Client: The target is a HAD-superfamily hydrolase from Gammaproteobacteria: MGCAPENCIVIEDSVPGIKAAMAAKMNVIGFLGGGHAQYNWYRQLIEGYKIPIANNNEELWQWLKVFLND

The starting minibinder is: MEEEEPEEAELVYRLDLPGGSKLRVYLTNDGLRIVLPKPKDPIYREYLLESVRRIVEKLADLFAEVHGANAKEREKIRKKILKILEED

The predicted pose of the binder on its target:
């Protein structure tokens, strides 16, 4: 059992997962903190979805604080 | 057993949180998915952050390992996820 979609925060690093979460109208954070996520075409593809992006664990925490303190 | 092509989003762990909500960790065909609830009561929001911070950070370190992982690598990652959740 989960929460209503608008009250779910999803952390994903894949296009299919981001699309699925957006289709479900959930809050999505794209995580690009892995070393191989530095490929510019992949980063630009993820950035095209206009979602919050975390490049490392510190940025992820900042986005989580934003969503949870809203 | 049905012969459908199920979407591969294996629920690996479900952590019960105060207020009856749950943190969920999935292994998907394309990577890792962490789902956190946003508590409706502001009192629980700060408590949630404190309760899951270390777990979420440790899980976040696994995203790079899951990306592109074969079946054997995915099994190792599943075990790592379970170990993270067993730490105190």
């Amino acid at each position: 059992m989960g929460c209503a979609p608008e009250n779910c925060i999803v952390i994903e690093d894949s296009v299919p997962g981001i699309k699925a979460a957006m289709a479900a109208k959930m809050n999505v954070i794209g995580f690009l903190g892995g070393g191989h996520a530095q490929y510019n075409w992949y980063r630009q593809l993820i950035e095209g979805y206009k979602i919050p992006i975390a490049n490392n664990n510190e940025e992820l925490w900042q986005w989580l604080k934003v969503f949870l303190n809203d | 057993m049905e012969e459908e092509e199920p979407e591969e989003a294996e629920l690996v762990y479900r952590l019960d949180l105060p207020g009856g909500s749950k943190l969920r960790v999935y292994l998907t065909n394309d990577g890792l998915r962490i789902v956190l609830p946003k508590p409706k009561d502001p009192i629980y929001r700060e408590y949630l952050l404190e309760s899951v911070r270390r777990i979420v950070e440790k899980l976040a370190d696994l995203f790079a390992e899951v990306h592109g992982a074969n079946a054997k690598e995915r099994e190792k990652i599943r075990k790592k996820i379970l170990k993270i959740l067993e730490e105190d």

Consultant: Everything I say about structure and binding comes from computed predictions, not measurements.

Client: Rate this candidate: binder K to R at position 22 and D to N at 61. K22 has no steady contact, while D61 hydrogen-bonds to target N57.

Consultant: Neutral, by prediction. R22 stays unengaged and N61 keeps the bond, which apparently needs no negative charge.

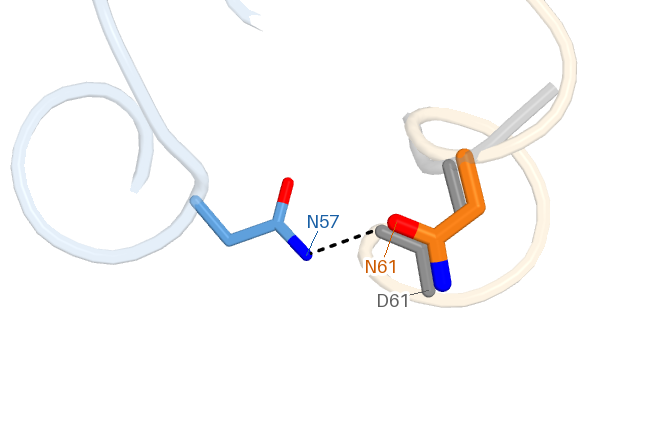
D to N at position 61 beside target N57, with old side chains gray, new ones orange and target residues blue. The close-ups each come from a single predicted structure, whose polar contacts are dashed; a bond that most other predictions lack is treated as absent in the text.

Client: How does D to E at 30, A to L at 60 and A to Y at 64 compare with the parent sequence? The originals touch target P16, F31 and G34, respectively.

Consultant: Its predicted affinity matches closely. E30 adds target S14, binder L60 adds target L60, and Y64 shifts to target G35. Binder D61 loses its bond, possibly offsetting the extra packing.

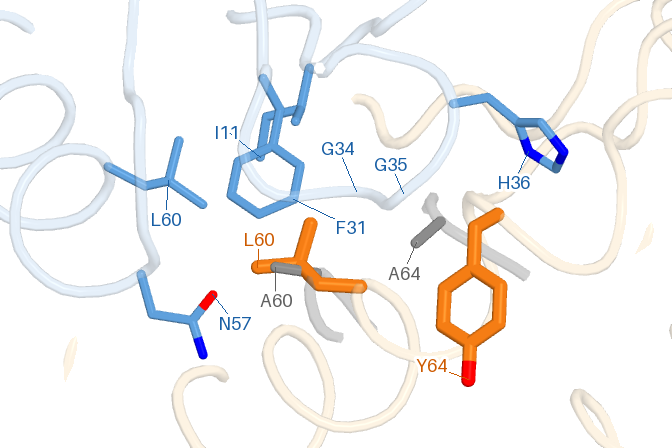
A to L at 60 and A to Y at 64, with target F31, G35 and L60.

Client: Is affinity reduced by R to L at 24, D to T at 30 and L to F at 32? R24 bonds to target M1's backbone, D30 touches target P16, and L32 grazes target I11 through D13.

Consultant: No, it is predicted to hold level. F32 lies against target I11, D13 and F31 and bonds to D13 through its backbone. T30 moves to target S14 and L24 loses contact, so gains and losses may cancel.

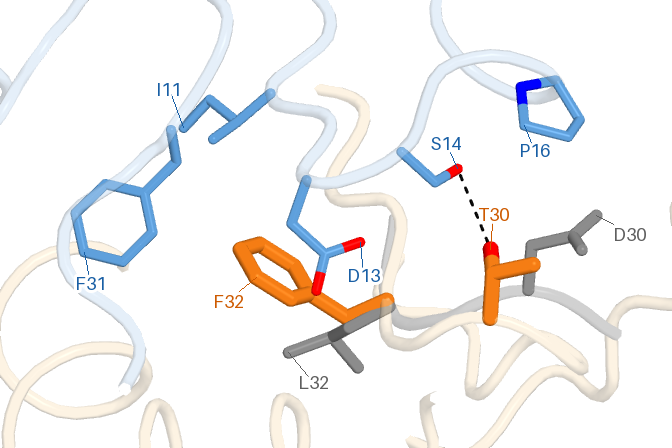
L to F at 32 and D to T at 30, with target I11, D13, S14 and F31.

Client: Is binding lower or higher after D to E at 30, R to M at 53 and A to G at 64? The originals contact target P16, W61 and G34, respectively.

Consultant: Higher in the model, so this becomes the parent sequence. E30 keeps target P16, helix residue M53 nestles against target N57, L60 and W61, and the backbones of binder G64 and L32 bond to target D13. Methionine plausibly suits that largely hydrophobic patch, and glycine may let its loop settle closer, but neither is tested alone.

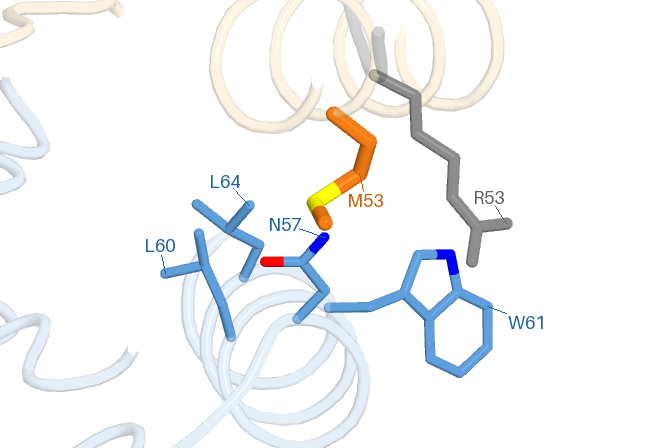
R to M at 53, with target N57, L60 and W61.

Client: Say whether R to H at 33 with L to F at 49 raises binding. Strand residue R33 covers target V10 and salt-bridges E12; helix residue L49 meets target L64, K65 and L68.

Consultant: It doesn't; predicted binding drops sharply. F49 keeps those partners. H33 hydrogen-bonds to target E12 but loses the salt bridge and V10, and binder F63, G64 and H67 lose contacts too. I suspect the missing charge, though the ring at 49 could contribute.

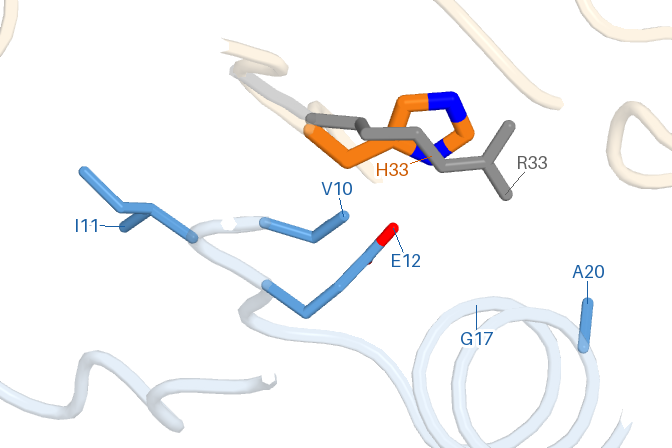
R to H at 33, with target V10 and E12.

Client: Rate E to D at 30 with A to V at 60. E30 rests on target P16, and A60 skims target G34.

Consultant: Most likely neutral, the prediction says. D30 keeps that contact and V60 remains marginal. This suggests the replacement at 30 contributes little to the parent sequence's advantage.

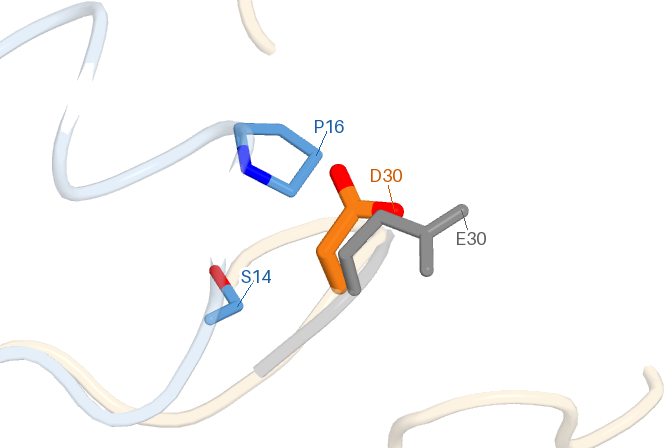
E to D at 30, with target S14 and P16.

Client: How does E to F at 3, R to Y at 24 and R to N at 33 compare? E3 brushes target K19, R24 now has no steady partner, and R33 pairs with target E12.

Consultant: It falls far short in predicted affinity. F3 is unengaged and Y24 reaches target M1. N33, like histidine, hydrogen-bonds to target E12 without the salt bridge or V10 contact, strengthening the case for arginine.

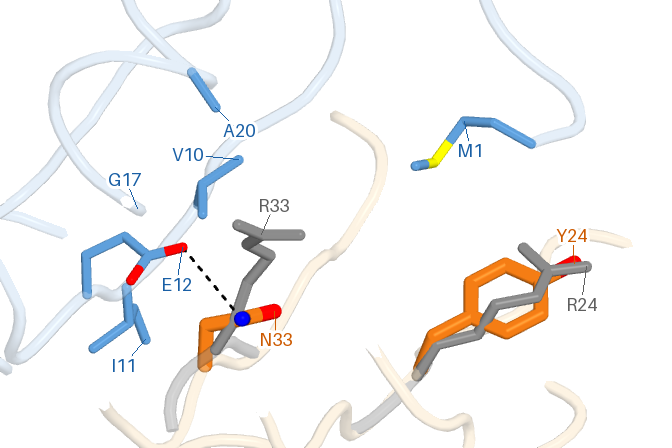
R to N at 33 and R to Y at 24, with target M1, V10 and E12.

Client: Is affinity reduced by L to V at 32, E to D at 57 and F to I at 63? L32's backbone bonds to target D13, E57 grazes target N57, and F63 touches target D13 and F31 while bonding to G35, backbone to backbone.

Consultant: Yes, less is predicted. V32 and D57 behave as before. I63 keeps the packing, but its bond to target G35 goes, as does binder G64's to target D13. The aromatic ring may help position this loop.

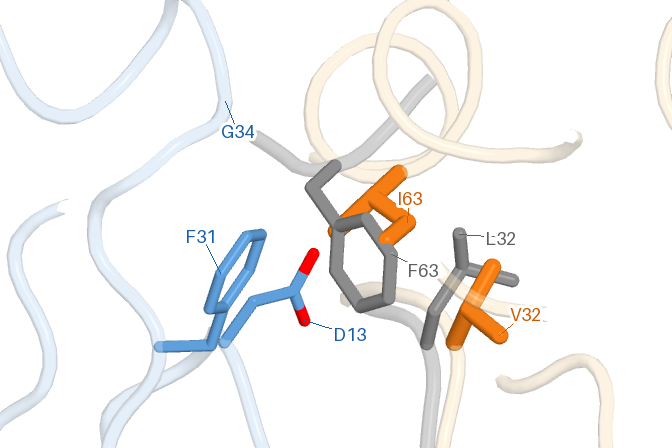
F to I at 63 and L to V at 32, with target D13 and F31.

Client: Is binding lower or higher after E to S at 3 and V to P at 52? E3 brushes target K19, and V52 sits against target L64.

Consultant: Lower, as modelled. S3 has no steady partner and P52 hardly reaches target L64. Proline lacks the amide hydrogen a helix needs, so it probably disturbs this one.

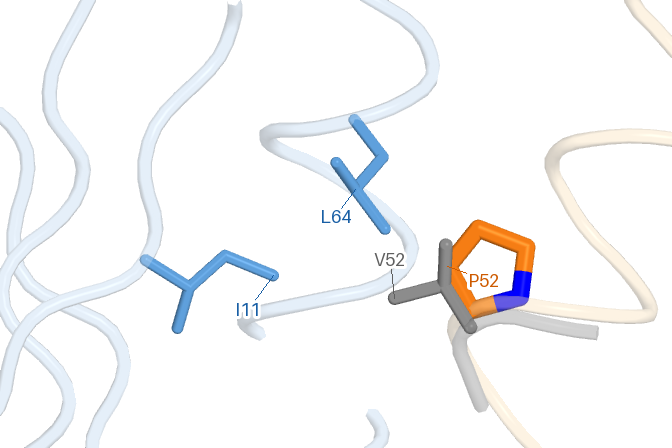
V to P at 52, with target I11 and L64.

Client: Say whether L to Y at 32 with K to T at 38 raises binding. L32's backbone bonds to target D13; K38 touches target N7 and I9, with a backbone bond to N7.

Consultant: It doesn't; the prediction is much weaker. T38 keeps that bond, adds another to target N7 and reaches target L68. Y32 loses its bond, and binder F63, G64 and H67 lose contacts. Phenylalanine is tolerated at 32 in the starting design, so the hydroxyl may fit poorly, but losing the lysine could also matter.

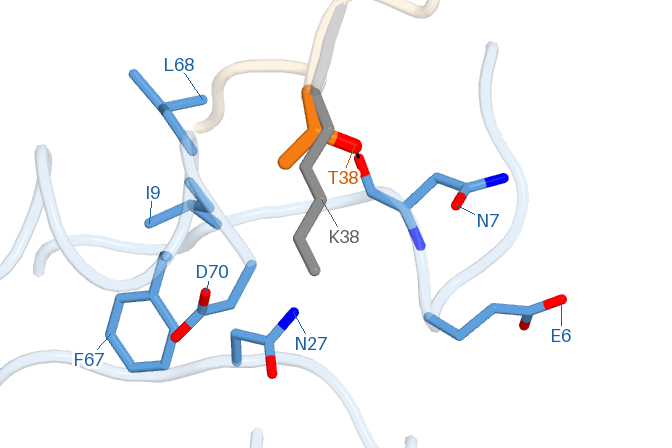
K to T at 38, with target N7, I9 and L68.

Client: Rate R to Q at 45, L to M at 49 and V to I at 52. R45 bonds to target N69 and the L68 backbone, while L49 and V52 share target L64.

Consultant: Harmful, going by the prediction. M49 adds target W61 and I52 keeps its contact, but Q45 loses target N69. Arginine's reach may matter here, although the replacements cannot be separated.

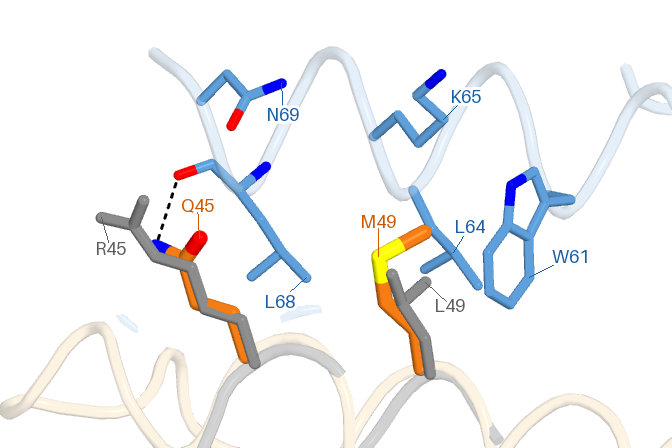
L to M at 49 and R to Q at 45, with target W61, L68 and N69.

Client: How does E to Q at 3, E to Q at 57 and A to V at 60 compare? The originals only graze target K19, N57 and G34, respectively.

Consultant: Predicted affinity is about equal. Q3 is unengaged, Q57 stays marginal, and V60 gains a backbone bond to target G35. These side chains appear peripheral.

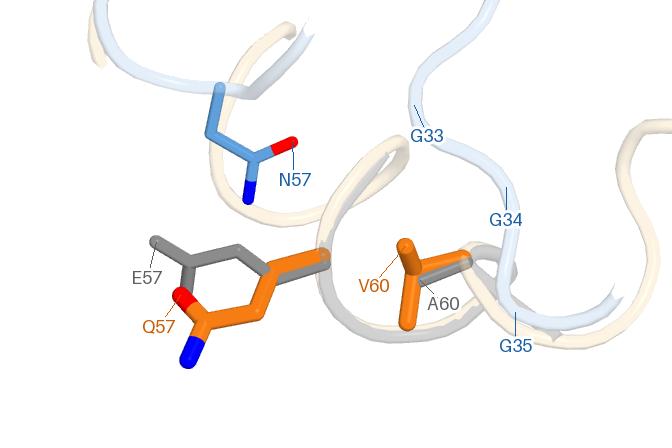
A to V at 60 and E to Q at 57, with target G34, G35 and N57.

Client: Is affinity reduced by M to S at 1 and E to P at 2? Neither binder residue steadily touches the target.

Consultant: No, it is predicted to rise, making this the parent sequence. S1 and P2 make no steady contact either, so the contacts don't explain the gain.

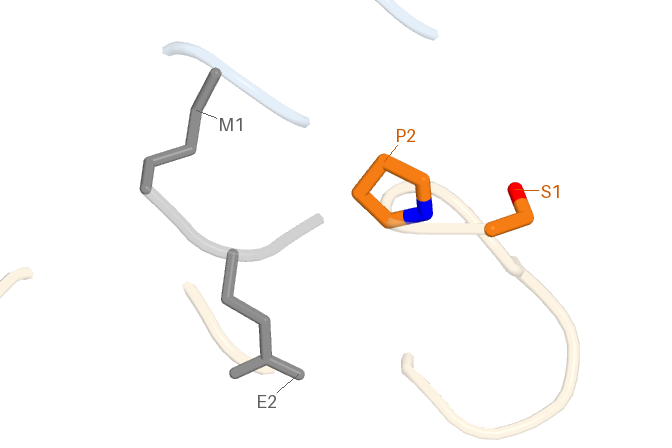
M to S at 1 and E to P at 2, with no target residue close enough to draw.

Client: Is binding lower or higher after G to P at 31, L to I at 36 and L to I at 49? G31 skims target D13 and S14, L36 pairs backbones with target I9, and L49 contacts target W61, L64 and K65.

Consultant: Far lower, by prediction. I36 adds target I11 and I49 adds target L68, but binder L32, I34 and V35 lose contacts with target D13, I11 and V10. Rigid proline just before the binder's strand may distort it, or the branched isoleucines may fit poorly.

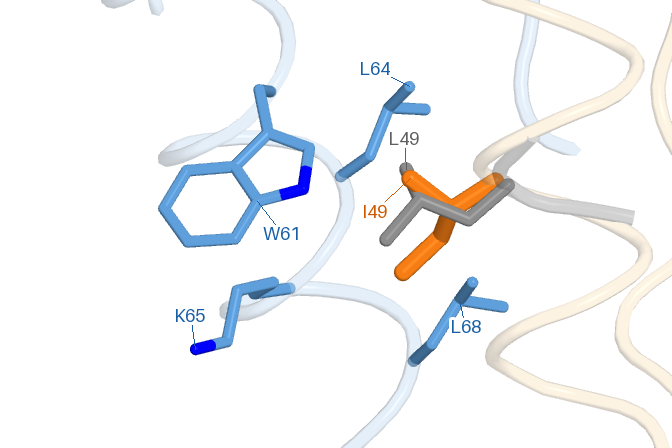
L to I at 49, with target W61, L64, K65 and L68.

Client: Say whether R to H at 33 with L to F at 36 raises binding. R33 salt-bridges target E12, and L36 lies along target I9.

Consultant: It doesn't; modelled binding falls. F36 adds target I11 and L64, while binder I34, F63 and H67 lose contacts. H33 again lacks the salt bridge, the likeliest common cause across the candidates replacing R33.

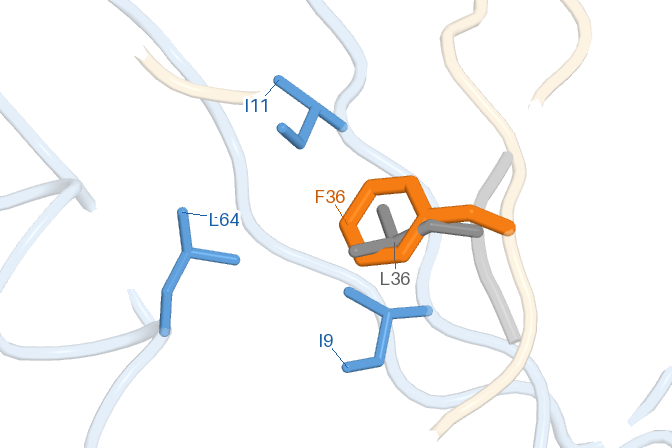
L to F at 36, with target I9, I11 and L64.

Client: Rate K to W at 22 with A to N at 60. K22 is unengaged, and A60 skims target G33 through G35.

Consultant: Neutral, the model suggests. W22 reaches target G2 and C3, and N60 bonds to target G35 and N57, while binder V52 loses target L64. Extra contacts at these edges seem to buy little.

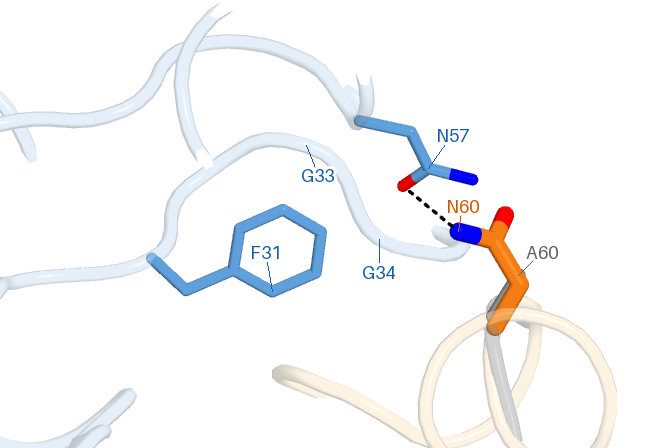
A to N at 60, with target G33, G34 and N57.

Client: Which design is best overall?

Consultant: The one carrying S1, P2, E30, M53 and G64, predicted to bind far better than the start: SPEEEPEEAELVYRLDLPGGSKLRVYLTNEGLRIVLPKPKDPIYREYLLESVMRIVEKLADLFGEVHGANAKEREKIRKKILKILEED

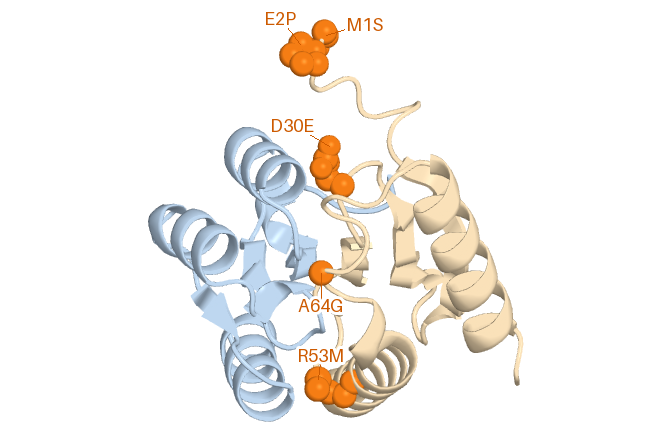
The final complex, with the target pale blue, the binder pale orange and side chains differing from the start as orange spheres.

Client: What does this target want from a binder?

Consultant: The predictions favor a strand whose hydrophobic I34 and L36 pair backbones with target I11 and I9, flanked by R33 salt-bridging target E12 and K38 contacting target N7 and D70. They favor a helix presenting nonpolar L49, V52, M53 and V56 to the patch around target L60, W61 and L64, with the long R45 reaching target N69. In the following loop, they favor aromatic F63 against target F31, tiny G64 beside target D13, and H67 against target Y42.

Binder positions 22, 30 and 60 look tolerant. The predictions argue against losing the charge at 33, placing proline at 31 or 52, and combining Y32 with T38, though individual blame remains an inference because every candidate changes several residues.